The target was the bacterial hydrogenase maturation factor HypA.

Target sequence: MHELSITEELLKTIVAKAEEAKARKISRINLVIGEYAGVVEDSVKMCFDILSQDTMAKGALLEFKRIPAEFRCRLCGHTFPSGQHALVCPKCQGWNAEVIAGNEFFIESIEVDDESQSS

Starting minibinder sequence: NRRRRGRRRRPALVVFFPRGEERGLRMFMEEFEEALEEEANRRVRRFARRELREIEEGYFFYIEFDDELEDEEGLRFLEELMRRYRERRRRQ

In silico complex, binder last:
């Protein structure tokens, strides 16, 4: 499952960053996922739950901000949102469009706890 | 820098580009370098780090800052970077 490899790399990176910052726990991961990103939100959540068990990210809240897809017609230059007619330009009826927004998948920021509750 | 108790938000930008999306990756990397060169806050320019990592599924572009940079300085730069990148994509 490609979400497993993607999630594993994300997790390794944010754990390393949190360790560098001397955090004791990652409490929240703020992600952005585009409608057209090719990555399934629920699959990422499932992979995260499995992979994070022995890390400082265990139990962290995954917060997803969604970005709608936006297209530009290569024939006439018209920009348009995702519609019922796939990638058909509503202005010129051509179907050669490119994605100009909504194919993103990224971590925007993380929230960490500096103090341990173990005391 | 003051020690803060409890929860704090840290700058961490990790962007995934699937294999086949190398044009988007190059555009983002170019925008990052331009934004960094134009950044008036010299501490951001001094303490920014970048890394490109490849996996079978594609590429991760990672932007991080040394601990000496205040989190708010990093967060502000990343917000501006994403705004610049989105504008660039819409114009091209």
């Amino acid at each position: 499952m490609h979400e497993l490899s993607i999630t594993e790399e994300l997790l390794k990176t944010i754990v390393a960053k949190a360790e560098e910052a001397k955090a004791r726990k990652i409490s929240r991961i703020n992600l952005v996922i585009g409608e057209y990103a090719g990555v399934v939100e629920d699959s990422v959540k499932m992979c995260f739950d499995i992979l994070s068990q022995d890390t400082m990210a265990k139990g962290a809240l995954l917060e997803f901000k969604r970005i709608p897809a936006e297209f530009r017609c290569r024939l006439c230059g018209h920009t348009f949102p995702s519609g019922q007619h796939a990638l058909v330009c509503p202005k010129c009826q051509g179907w050669n469009a490119e994605v100009i927004a909504g194919n993103e998948f990224f971590i925007e920021s993380i929230e960490v706890d500096d103090e341990s509750q173990s005391s | 820098n003051r020690r803060r108790r409890g929860r704090r938000r840290r700058p961490a930008l990790v962007v995934f580009f699937p294999r086949g999306e190398e044009r988007g990756l190059r555009m983002f990397m170019e925008e990052f370098e331009e934004a960094l060169e134009e950044e008036a806050n010299r501490r951001v320019r001094r303490f920014a780090r970048r890394e490109l990592r490849e996996i079978e599924e594609g590429y991760f572009f990672y932007i991080e800052f040394d601990d000496e940079l205040e989190d708010e300085e990093g967060l502000r730069f990343l917000e501006e970077l994403m705004r610049r990148y989105r504008e660039r994509r819409r114009r091209q």

All structures and outcomes described here were predicted by computation and have not been verified by measurement.

## Trial 1: R10I

Binder R10 lay against target V112 and paired its backbone with target I110. With isoleucine here, the design was predicted to bind better and became the template. I10 kept both contacts and added packing against target K17 and I110, suggesting that a branched hydrophobic side chain suited this patch.

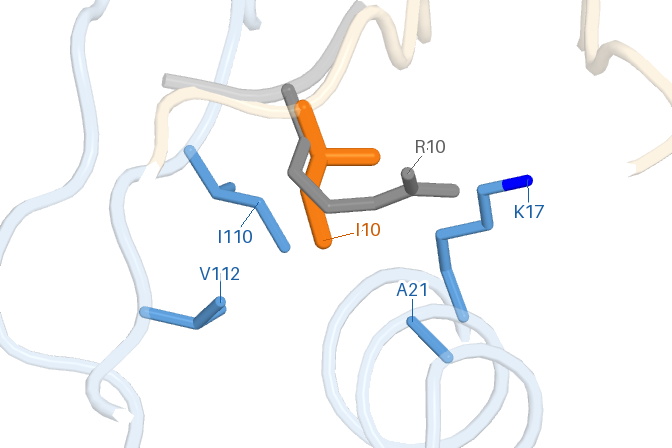
R10I (old side chain gray, new orange) with target K17, A21, I110 and V112 (blue). Only one of the repeated predictions is pictured each time, with dashes for its possible hydrogen bonds; some don't hold up in repeat predictions, and the text doesn't count them.

## Trial 2: F60R, Y62S

Binder F60 covered I6, E9 and L10 on the target helix, while binder Y62 hydrogen-bonded to E9 and T13 there. The pair was predicted to be strongly deleterious. R60 made polar contacts with target E9 and T13, and S62 had no lasting partner. Uncovering the helix's hydrophobic face was a likely cost.

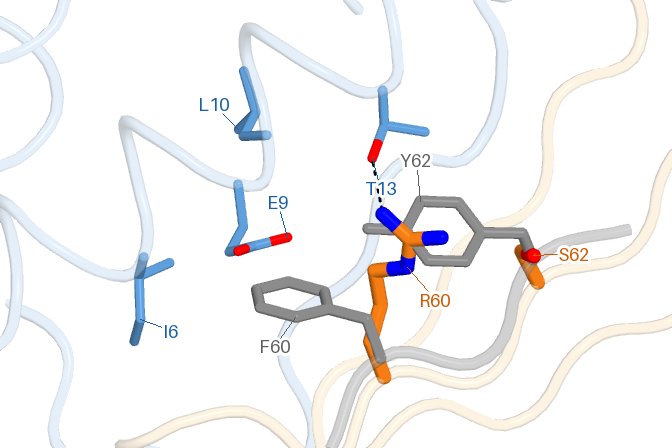
F60R and Y62S with target I6, E9, L10 and T13.

## Trial 3: R8M

Binder R8 paired with target V112, formed a salt bridge with D114 and hydrogen-bonded to the A21 backbone. The methionine variant was predicted to bind worse. M8 preserved the backbone pairing and packing, so the loss probably came from the two polar links it could not make.

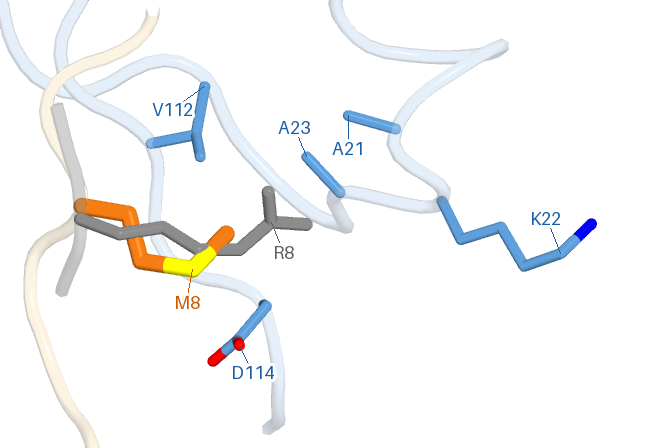
R8M with target A21, V112 and D114.

## Trial 4: L13F, L75E, M82Y

Binder L13 and M82 rested on target F106, and binder L75 grazed target S109. This variant was predicted to bind far worse. Both new rings still met F106, Y82 also reached target I67 and E104, and E75 made no stable contact. These contacts did not explain the drop.

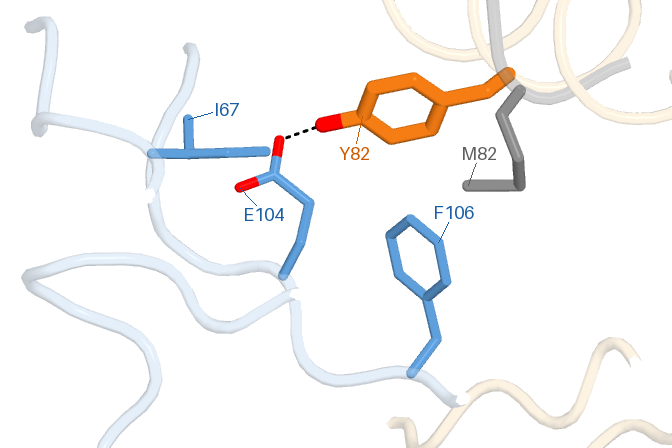
M82Y with target I67, E104 and F106.

## Trial 5: R9K, V15E, L75A

Binder R9 lay across target S109 and E111, hydrogen-bonding to the serine. Binder V15 touched target F106, and L75 skimmed target S109. Together the substitutions were predicted to be neutral, and they were not kept. K9 and E15 retained their packing, while the hydrogen bond and position 75's faint contact disappeared, apparently at little cost.

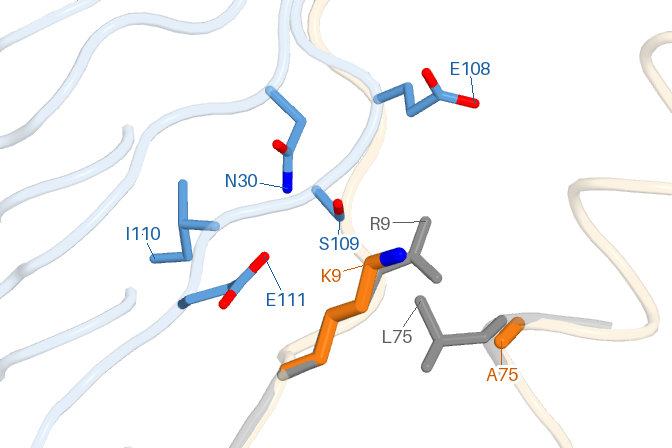
R9K and L75A with target E108, S109 and E111.

## Trial 6: R7M, L78F, R90P

Binder R7 and R90 formed salt bridges with target D113 and E70, respectively, and binder L78 brushed target E108. The combination was predicted to bind much worse. M7 and F78 made only glancing contacts, and P90 met target T79. The lost bridges may have mattered, and proline may have disturbed the helix, where binder R89 lost hydrogen bonds.

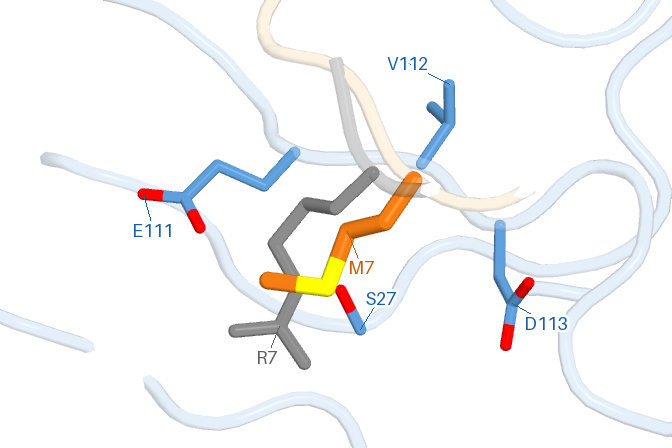
R7M with target S27, E111, V112 and D113.

## Trial 7: L13M, Y62R, R90P

In the template, L13 touched target F106, Y62 hydrogen-bonded to target E9 and T13, and R90 bridged to target E70. Replacing all three was predicted to be deleterious. M13 and R62 kept their packing, but those polar links vanished. Binder R89 again lost hydrogen bonds, casting suspicion on the proline without isolating it.

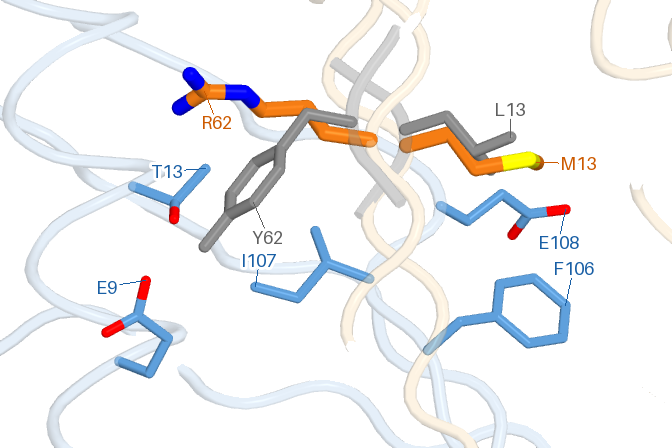
Y62R and L13M with target E9, T13 and F106.

## Trial 8: I10W

Binder I10 nestled among target K17, I110 and V112. Tryptophan was predicted to be highly deleterious. W10 kept the strand contacts but exchanged K17 for target A18 and A21. Its ring was probably too bulky for this space between helix and strand.

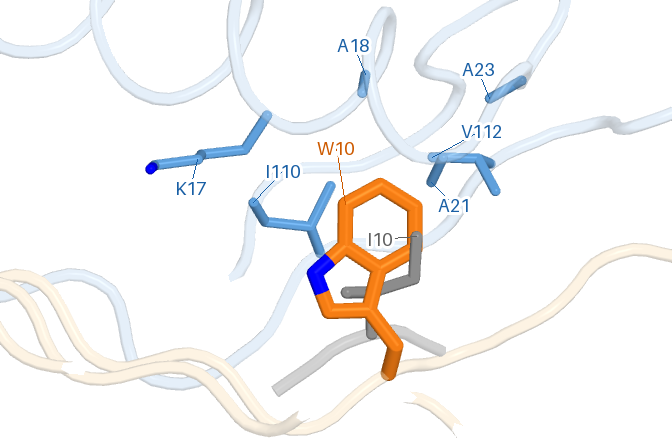
I10W with target K17, A18, A21, I110 and V112.

## Trial 9: I55K, Y62R

Binder I55 only just reached target S5 and E9, while binder Y62 hydrogen-bonded to target E9 and T13. The double variant was predicted to bind better, and both substitutions entered the template. K55 formed a salt bridge with E9, and R62 lay against T13. Added positive charge near the glutamate plausibly helped, though neither substitution was tested alone.

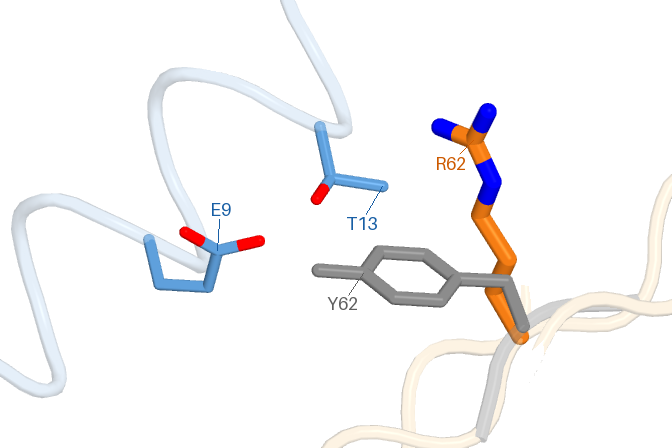
Y62R with target E9 and T13.

## Trial 10: F60L

The ring of binder F60 spanned target I6, E9 and L10. With leucine in its place, the design was predicted to bind far worse. L60 reached only E9, implying that hydrophobic character was insufficient without the breadth to cover I6 and L10.

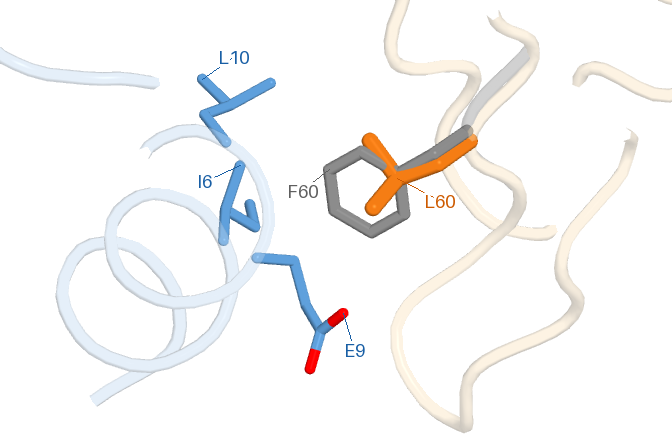
F60L with target I6, E9 and L10.

## Trial 11: R7T, R62H, R90N

Binder R7 and R90 bridged to target D113 and E70, and binder R62 leaned on target T13. Removing these arginines was predicted to be strongly deleterious. T7 hydrogen-bonded to D113, H62 stayed on T13, and the N90 backbone bonded to target R72. Neutral hydrogen bonds seemed poor replacements for the salt bridges.

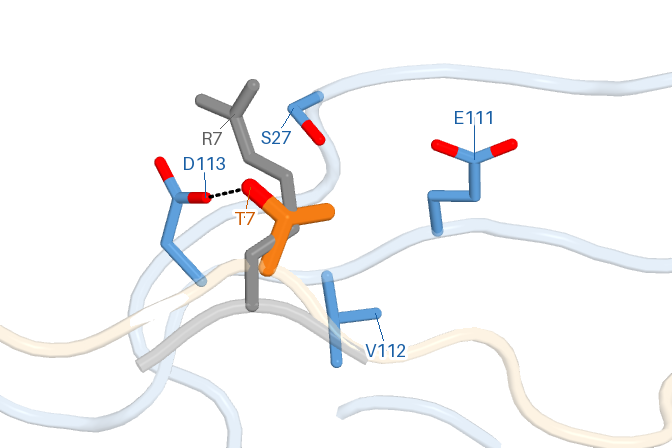
R7T with target S27, E111, V112 and D113.

## Trial 12: R9K, F16L

Binder R9 hydrogen-bonded to target S109, and binder F16 sat against target I6 and F105. The resulting design was predicted to bind worse. K9 lost that bond, while L16 kept the same partners. Since R9K had appeared in a neutral combination, poorer filling by the smaller leucine was the likelier cause.

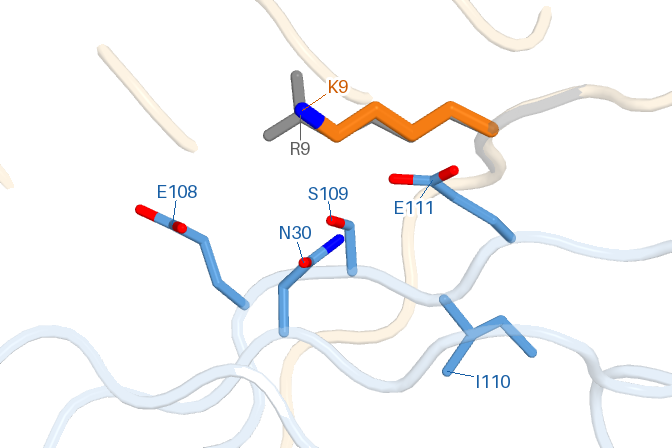
R9K with target S109 and E111.

## Trial 13: R5G, R8Q, L13R

Binder R5 grazed target D114, R8 linked target D114 and A21, and L13 rested on target F106. This set was predicted to bind much worse. The binder shifted position, G5 had no lasting contact, and Q8 lost both links, although R13 still met F106. Losing the position 8 anchor and placing charge on an aromatic surface could both have contributed.

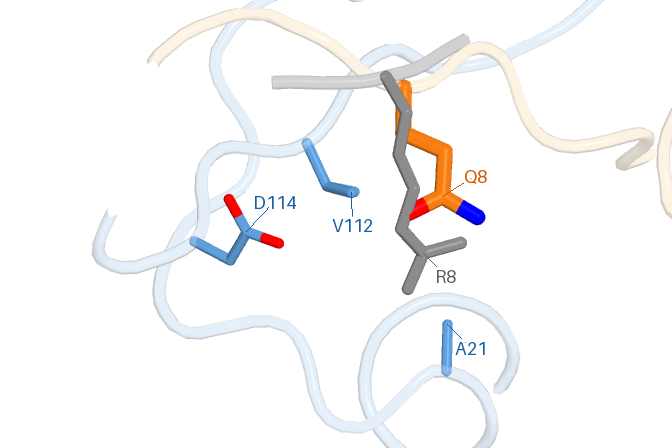
R8Q with target A21, V112 and D114.

## Trial 14: A12I, K55I, E64D

Binder A12 touched target I110, K55 bridged to target E9, and E64 lay against target K17, near the like-charged E20. These substitutions were predicted to be beneficial, and all joined the template. I12 extended its packing to target K17 and S109, the restored I55 traded the bridge for target S5 and I6, and D64 gained a salt bridge with K17. Fuller packing and the new bridge may together have outweighed the lost one.

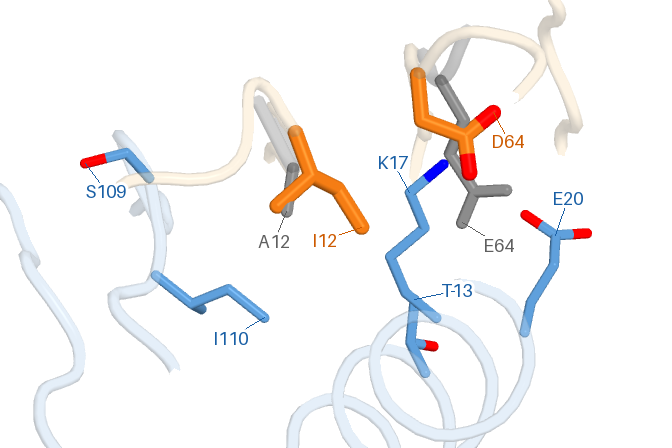
A12I and E64D with target K17, E20, S109 and I110.

## Trial 15: G6R, V14R

Binder G6 and V14 paired backbones with target D114 and I107, and the valine side chain fitted among target L10, T13 and I107. The two arginines were predicted to be deleterious. Both pairings survived, and R14 gained polar links to target E9 and T13 but stopped packing against I107. This site probably preferred a compact hydrophobic residue.

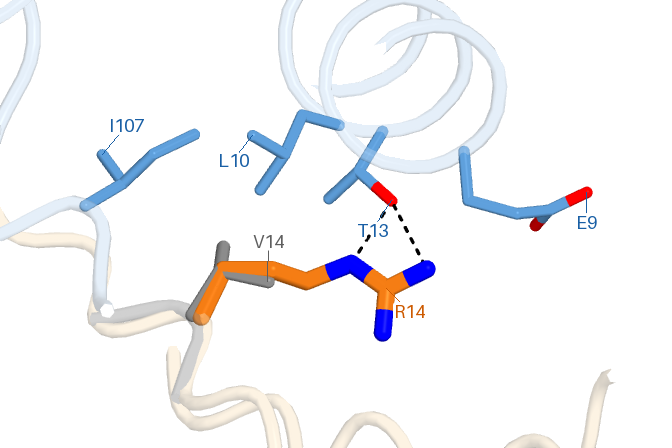
V14R with target E9, L10, T13 and I107.

## Trial 16: R9L, R89I

Binder R9 lay on target S109 and E111, while binder R89 made polar links to target R72, V99, I100, N103 and E104. The variant was predicted to bind about as well as the template, which was retained. L9 touched only E111, and I89 only I100. The R89 network may have contributed little, perhaps because water competes for such groups.

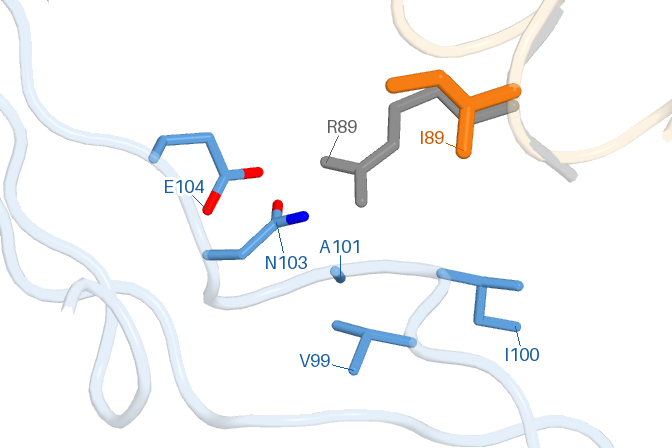
R89I with target V99, I100, N103 and E104.

## The final template

The best design came from trial 14. It carried R10I, A12I, Y62R and E64D, and was predicted to bind far better than the start.

Final sequence: NRRRRGRRRIPILVVFFPRGEERGLRMFMEEFEEALEEEANRRVRRFARRELREIEEGYFFRIDFDDELEDEEGLRFLEELMRRYRERRRRQ

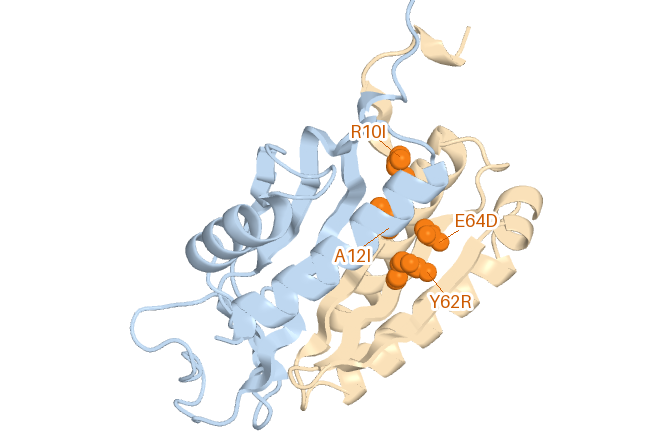
The final complex, with the target pale blue, the binder pale orange and side chains that differ from the start as orange spheres.

The predictions favored a binder that paired backbones with the target strand from F105 to V112 and covered the neighboring helix. On the binder, this meant isoleucine at 10 and probably 12, phenylalanine at 60 and probably 16, and apparently a compact hydrophobic residue at 14. Around that core, they favored complementary charges: arginine at 8 and, on evidence from combined substitutions, arginine at 7 and 90 and aspartate at 64.

Binder positions 9, 15, 75 and 89 appeared tolerant. The predictions argued against oversizing position 10, shrinking the ring at 60 or neutralizing position 8, and less directly against arginine at 14, proline at 90 or replacing L13.